# Tuning a minibinder against a bacterial addiction module protein

The target is a bacterial addiction module protein: MDFKKAKLNPAAVFKTPQEIVSSQELSREQKLEILQQWEQDAMSMEVAEEEGMPGPQPNLVQPIRDALHALNYWPDTEHSSPSKA

The starting minibinder is: SYRIRRTERIIANAVSVASRALLVADEASDRFLRLAGRFLEAAKRGDAEELRRLLPKIERQARRDGIADTVAVRAMELIYGQQVRLDALRRAQ

Modelled complex:
């Protein structure tokens, strides 16, 4: 598995966030790093959707957060939150 | 204004998403990568006319390459929509 590719573009490597959780090739720290990047990207895309962009997009934010929780990771709210327009 | 600054931030974030996706876009043709590169440079300049011209070509090439539903294409679509919104907000001031 190409960890650099997985971190740069997680959606190109994994079909679902749960695949990361279930991976036997990644350490817990690697799983968290990929999921956090994916969450940041998904949040950026979701904010654009909430501004009334055309067409619905799949919502990956909650599945990514569920995966982080499965790894017993509970991010602090001082980290950037999704904008609520 | 707040709405202008917010829209600028949304565009910058989407440019970052698209740029990183393109770095590892193994299935993309050379033509797709060239079009996407020009698109992202136009986005950095705020050139909505160039974005409007390039986006249909990018979408067509993405369909030919089998990558139309990737994060990179979706981010570029959002960039264009947000740039149109940004220009409208600036005209209203």
């Amino acid at each position: 598995m190409d960890f650099k590719k997985a971190k740069l573009n997680p959606a190109a490597v994994f079909k679902t966030p749960q695949e990361i959780v279930s991976s036997q090739e990644l350490s817990r720290e690697q799983k968290l790093e990929i999921l956090q990047q994916w969450e940041q990207d998904a949040m950026s895309m979701e904010v654009a959707e909430e501004e009334g962009m055309p067409g619905p997009q799949p919502n990956l934010v909650q599945p990514i957060r569920d995966a982080l929780h499965a790894l017993n990771y509970w991010p602090d709210t001082e980290h950037s939150s999704p904008s609520k327009a | 204004s707040y709405r202008i600054r917010r829209t600028e931030r949304i565009i910058a974030n989407a440019v970052s998403v698209a740029s990183r996706a393109l770095l590892v876009a193994d299935e993309a043709s050379d033509r797709f990568l060239r079009l996407a590169g020009r698109f992202l440079e136009a986005a950095k300049r705020g050139d909505a006319e160039e974005l409007r011209r390039l986006l249909p070509k990018i979408e067509r090439q993405a369909r030919r390459d089998g990558i139309a539903d990737t994060v990179a294409v979706r981010a570029m679509e959002l960039i264009y929509g947000q740039q149109v919104r940004l220009d409208a907000l600036r005209r209203a001031q």

All structures and binding effects described here come from computer prediction, not measurement.

## 1. Arg20Trp + Leu78Arg + Arg85Glu

Binder Arg20 forms a salt bridge with target Asp41, and both packs against Leu8 and hydrogen-bonds to its backbone. Binder Leu78 rests on target Met45, Ala48 and Met53, while binder Arg85 pairs with target Glu51. What happens when all three are replaced?

Prediction: Binding is sharply diminished, and no reliable complex emerges. Two salt bridges become impossible and a charge replaces a nonpolar contact, so no single change can be blamed. The starting design remains the current lead.

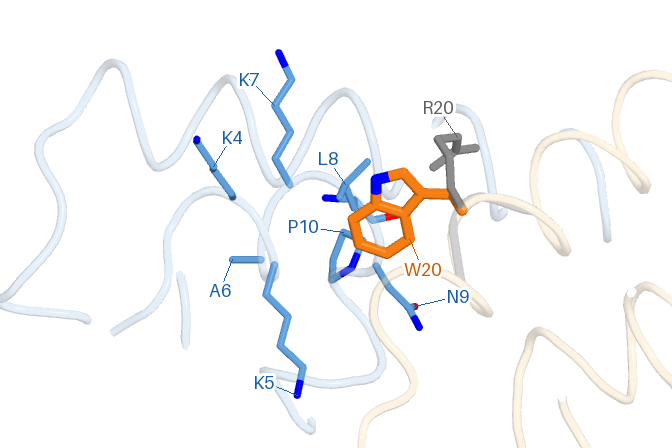
Arg20Trp overlaid on the earlier pose near target Lys5, Leu8 and Asn9, with the old side chain gray, the new one orange and target residues blue. Dashes in these pictures mark polar contacts in a single prediction; some don't hold up in repeat predictions, and the text doesn't count them.

## 2. Arg6Leu + Ile10Leu + Val24Gln

Along the binder's first helix, Arg6 pairs with target Glu51, Ile10 contacts target Val47 and Ala48, and Val24 meets target Lys5 and Leu8. How does this trio of changes fare?

Prediction: The variant greatly diminishes binding and is set aside. Its placement is too uncertain to show which change matters.

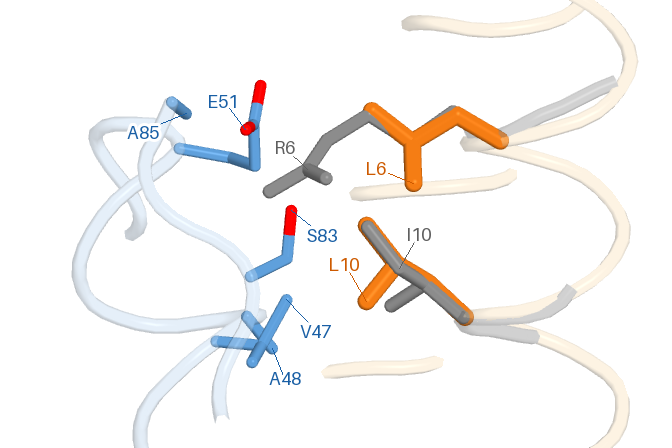
Arg6Leu + Ile10Leu overlaid on the earlier pose near target Val47, Ala48 and Glu51.

## 3. Leu78Thr

Leu78, in the binder's fourth helix, covers target Met45, Ala48 and Met53. What does threonine do here?

Prediction: It diminishes binding. Thr78 only grazes Met45, although binder Asn13 now touches target Ser44. Threonine is probably too short and polar to cover this nonpolar patch, and leucine stays.

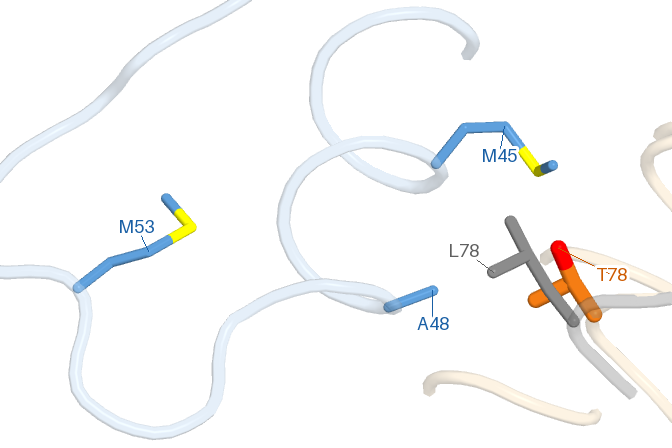
Leu78Thr beside target Met45, Ala48 and Met53.

## 4. Ala75Trp + Gly81Leu + Arg85His

In the same binder helix, Ala75 sits against target Met45, Gly81 skims target Met53, and Arg85 makes a salt bridge and a backbone hydrogen bond with target Glu51. What follows from these three changes?

Prediction: Together they diminish binding and are dropped. Trp75 spreads across target Asp41, Ser44 and Met45, Leu81 brushes Met53 and Pro54, and His85 trades Glu51 for Met53. Crowding or the lost polar bonds could be responsible.

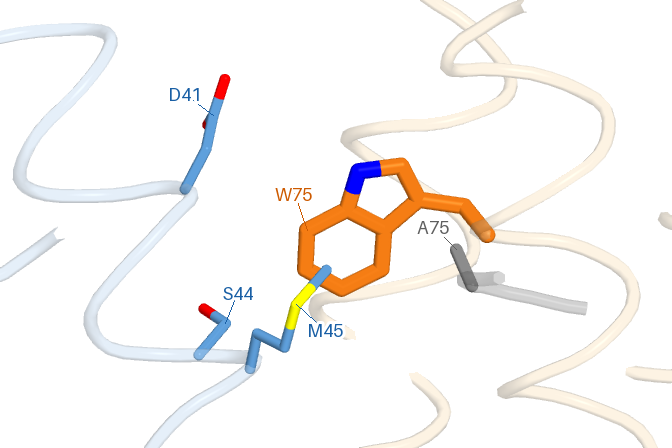
Ala75Trp beside target Asp41, Ser44 and Met45.

## 5. Val17Ile

Val17, in the binder's first helix, packs against target Asp41. What difference does one more carbon make?

Prediction: It boosts binding, and this variant becomes the current lead. Ile17 keeps Asp41 and also reaches target Met45, while binder Asn13 gains a hydrogen bond to target Ser44. The longer side chain likely fills space beside the methionine.

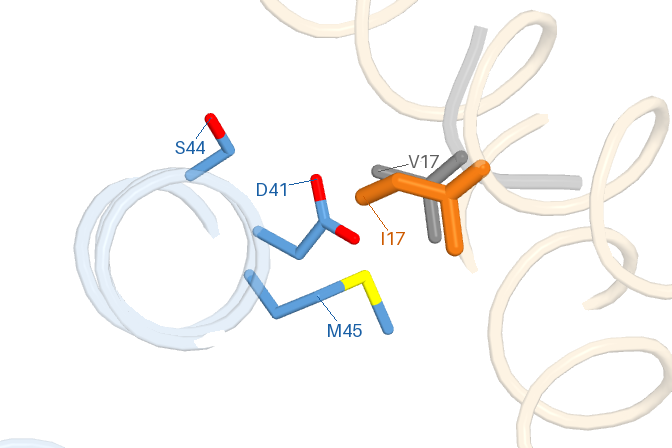
Val17Ile beside target Asp41, Ser44 and Met45.

## 6. Arg3Ile + Arg20Met + Arg85Leu

Binder Arg3 has no regular partner. In the current lead, binder Arg20 engages target Leu8, Gln37 and Asp41, and binder Arg85 pairs with target Glu51. How does the design respond to nonpolar residues at all three?

Prediction: Binding is severely diminished, with no dependable docking, so the arginines stay. Methionine and leucine cannot form salt bridges, a plausible cause, though the changes cannot be separated here.

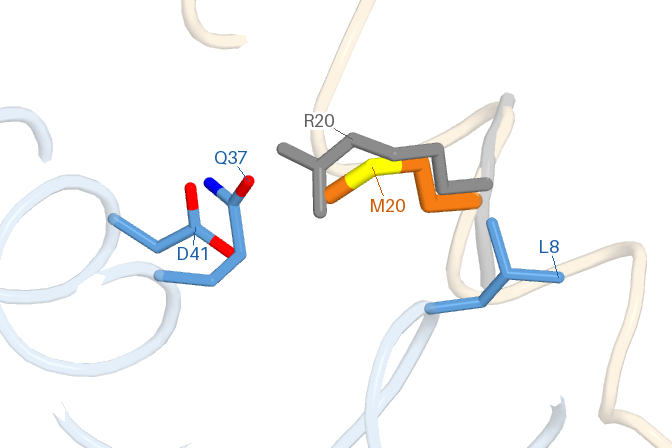
Arg20Met overlaid on the earlier pose near target Leu8, Gln37 and Asp41.

## 7. Ala75Phe

Binder Ala75 touches target Met45 with just a methyl group. What does an aromatic ring do in its place?

Prediction: The ring diminishes binding markedly and is not kept. Phe75 still meets Met45, but binder Ile17 loses that contact and binder Asn13 loses its bond to target Ser44. The ring may disturb neighboring packing, though size alone cannot explain why the earlier tryptophan variant suffers less.

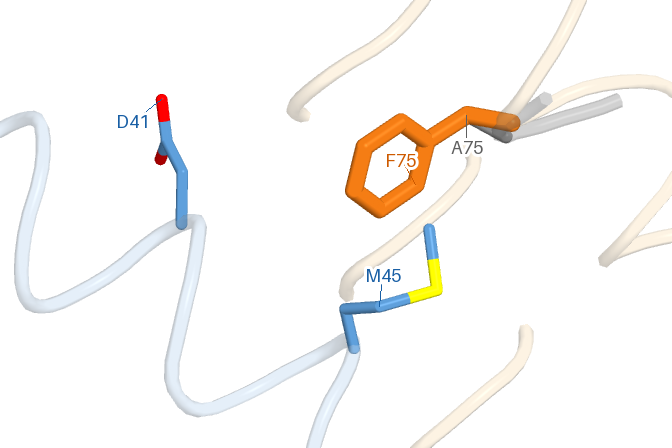
Ala75Phe beside target Asp41 and Met45.

## 8. Tyr2Gln

Tyr2, at the start of the binder's first helix, makes no lasting contact with the target. Does glutamine alter anything?

Prediction: Binding is essentially unchanged, as is the current lead. Gln2 also finds no partner. The salt bridge from binder Arg85 to target Glu51 disappears, suggesting that it is dispensable.

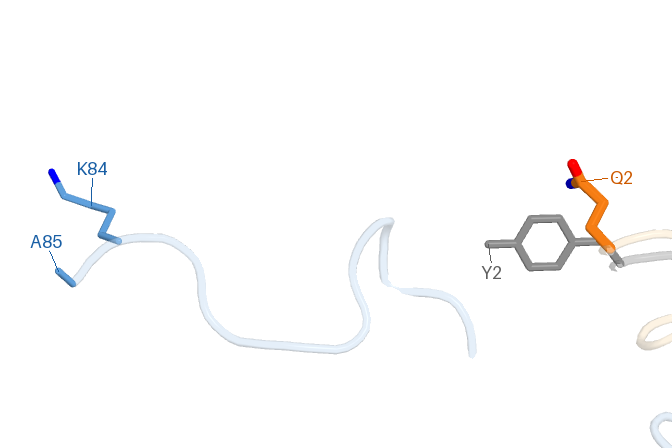
Tyr2Gln with target Lys84 and Ala85.

## 9. Arg20Tyr

Binder Arg20 bonds to target Asp41 and the Leu8 backbone, and lies against Leu8 and Gln37. What happens with tyrosine as the only change?

Prediction: Tyrosine drastically diminishes binding, leaving no trustworthy pose, and arginine stays. Like tryptophan and methionine, tyrosine lacks the positive charge that complements Asp41. Losing Arg20 may therefore be enough to explain variants 1 and 6 too.

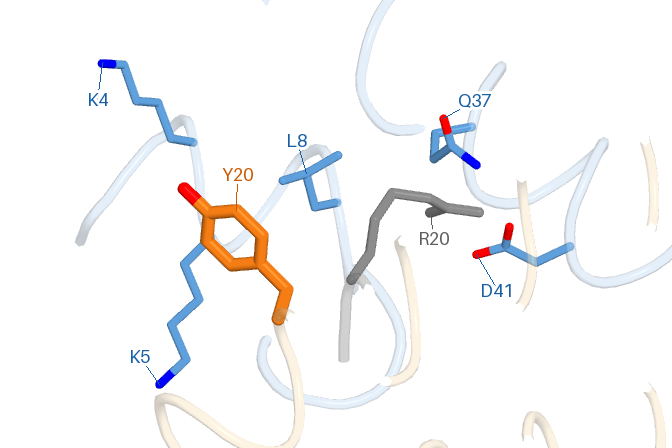
Arg20Tyr overlaid on the earlier pose near target Leu8, Gln37 and Asp41.

## 10. Arg3Thr

Binder Arg3 has no stable contact with the target. What is the effect of a short, uncharged threonine?

Prediction: Binding holds about level, and the change is not adopted. Thr3 makes no steady contact either, so this position probably contributes little.

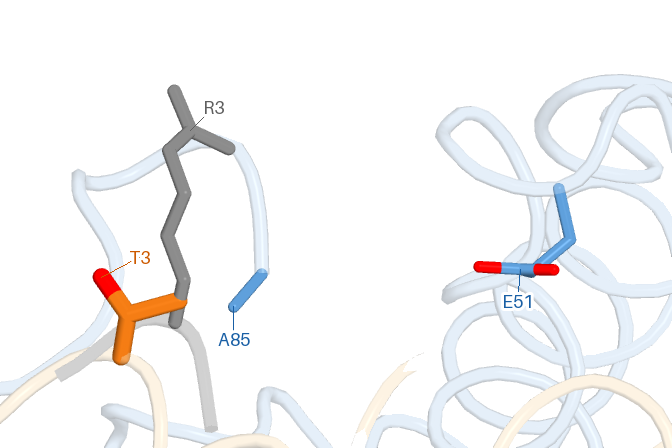
Arg3Thr with target Glu51 and Ala85.

## 11. Tyr2Phe

Binder Tyr2 still lacks a target partner. What comes of removing its hydroxyl group?

Prediction: There is no appreciable effect on binding, and tyrosine remains. Phe2 stays unengaged, which likely explains the indifference; a new contact between binder Arg74 and target Gln57 brings no evident benefit.

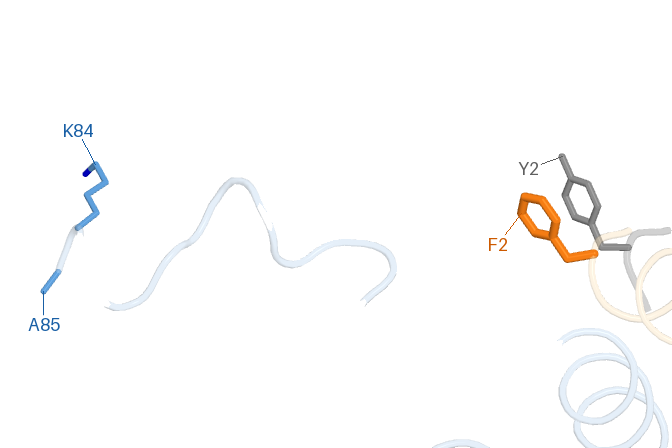
Tyr2Phe with target Lys84 and Ala85.

## 12. Ala14Leu

Ala14 lies between Ile10 and Ile17 on the binder's first helix, without consistently touching the target. How does leucine fare there?

Prediction: Leucine boosts binding and enters the current lead. It packs against target Met45 and Ala48, apparently filling a nonpolar gap. Binder Arg74 gains a salt bridge to target Glu49, binder Leu78 also reaches Glu49, and binder Gln82 hydrogen-bonds to the Ala48 backbone. These gains seem to outweigh losing the bond from binder Asn13 to target Ser44.

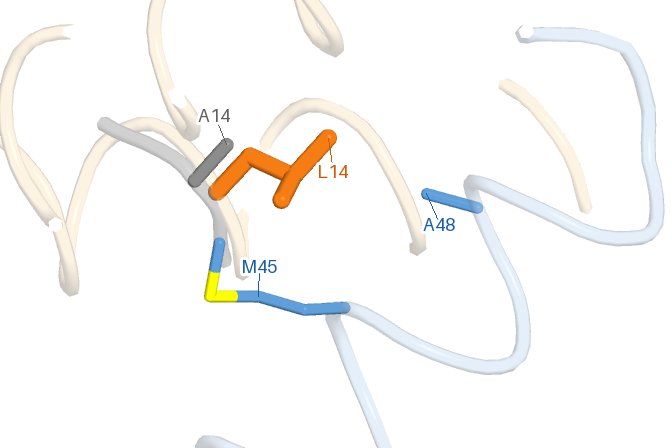
Ala14Leu beside target Met45 and Ala48.

## 13. Ile10Arg + Ala43Val + Met76Leu

Binder Ile10 packs against target Val47 and Ala48. Binder Ala43, in the second helix, and Met76, in the fourth, have no steady target contacts. What do these changes do together?

Prediction: The combination boosts binding, and all three join the current lead. Arg10 retains only Val47, Val43 and Leu76 remain off the interface, and binder Arg6 loses its salt bridge to target Glu51. The contacts do not explain the gain, and no one change can take credit.

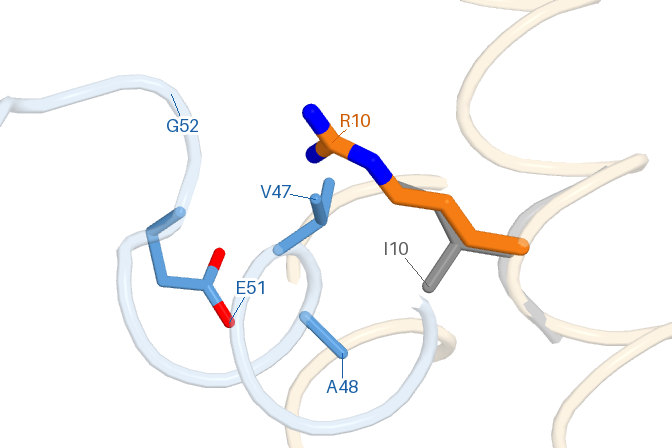
Ile10Arg beside target Val47, Ala48 and Glu51.

## 14. Val71Glu

Val71, in the binder's fourth helix, lightly touches target Asn9, Ala11 and Met45. How is glutamate received?

Prediction: Binding is diminished, so valine stays. Glu71 packs against Ala11 and Met45 but brings its negative charge close to target Asp41. Repulsion probably outweighs the closer packing.

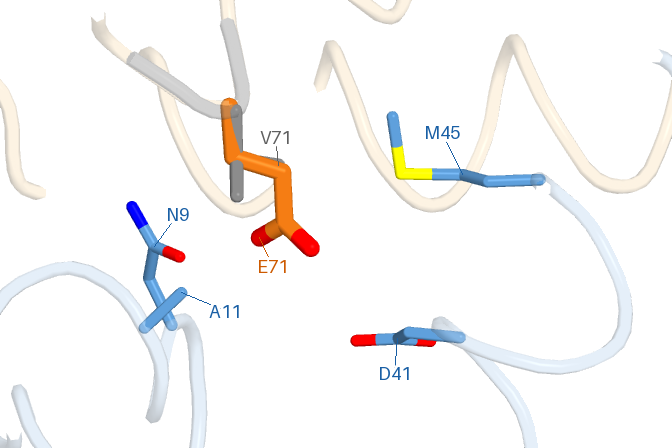
Val71Glu among target Asn9, Ala11, Asp41 and Met45.

## 15. Val24Ile

Binder Val24 rests on target Lys5 and Leu8. What does an extra carbon do at this position?

Prediction: Here it diminishes binding and is not retained. Ile24 keeps Lys5 but exchanges Leu8 for Asn9. Giving up a nonpolar partner for a polar one is the likely cost.

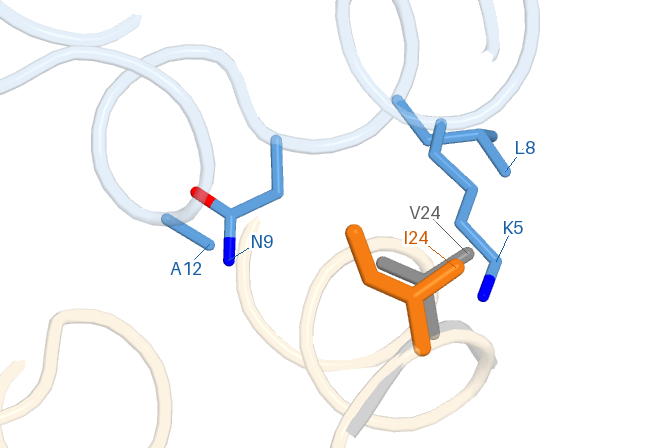
Val24Ile beside target Lys5, Leu8 and Asn9.

## 16. Tyr2Arg + Thr70Asp + Gly81Ala

In the current lead, binder Tyr2, Gly81 and the loop residue Thr70 all lack steady target contacts. What results from changing them together?

Prediction: Binding stays about the same, and the current lead stands. Arg2 remains unengaged, Asp70 hydrogen-bonds to target Asn9, and Ala81 meets target Met53. Binder Ala21, Leu23 and Val24 pick up target Asn9, Leu8 and Lys4, respectively, but binder Arg20 loses its bond to the Leu8 backbone. The gains and the loss may cancel.

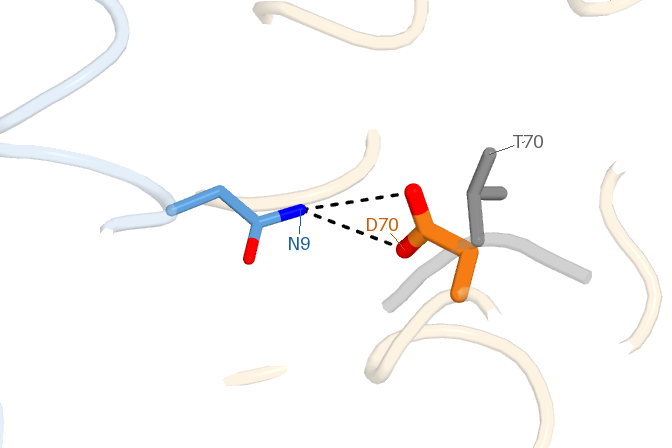
Thr70Asp beside target Asn9.

## What the predictions favor

The best design is variant 13, carrying Ile10Arg + Ala14Leu + Val17Ile + Ala43Val + Met76Leu. Its interface is modelled with confidence, and it is predicted to bind far better than the starting design.

Its sequence is: SYRIRRTERRIANLVSIASRALLVADEASDRFLRLAGRFLEAVKRGDAEELRRLLPKIERQARRDGIADTVAVRALELIYGQQVRLDALRRAQ

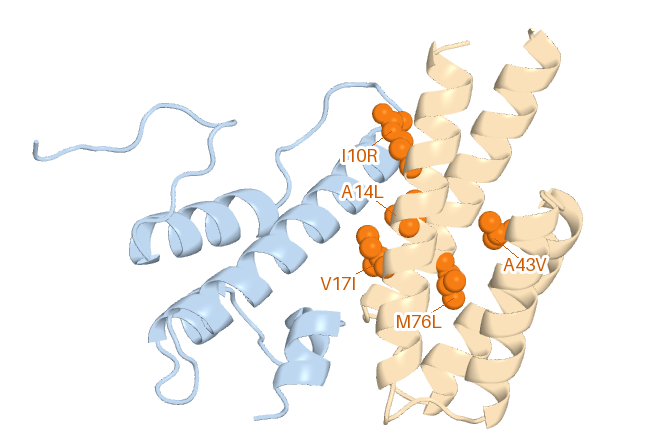
The final complex, with the target pale blue, the binder pale orange and side chains that differ from the start as orange spheres.

The predictions favor aliphatic side chains around target Met45 and Ala48, supplied by binder Leu14, Ile17 and Leu78, with a small alanine at 75. They also favor arginine at binder position 20, bridging target Asp41 and Leu8, and valine at 24 against Leu8.

Around this core, binder Asp26 and Arg74 complement the charges of target Lys5 and Glu49, binder Gln82 hydrogen-bonds to target Ala48 and Glu51, and binder Arg10 covers target Val47. None of these is tested alone. Binder positions 2 and 3 appear tolerant, and salt bridges to target Glu51 seem optional.

The models argue against replacing binder Arg20, putting an aromatic ring at 75, shortening Leu78 to threonine, enlarging Val24, or placing a negative charge at 71 beside target Asp41.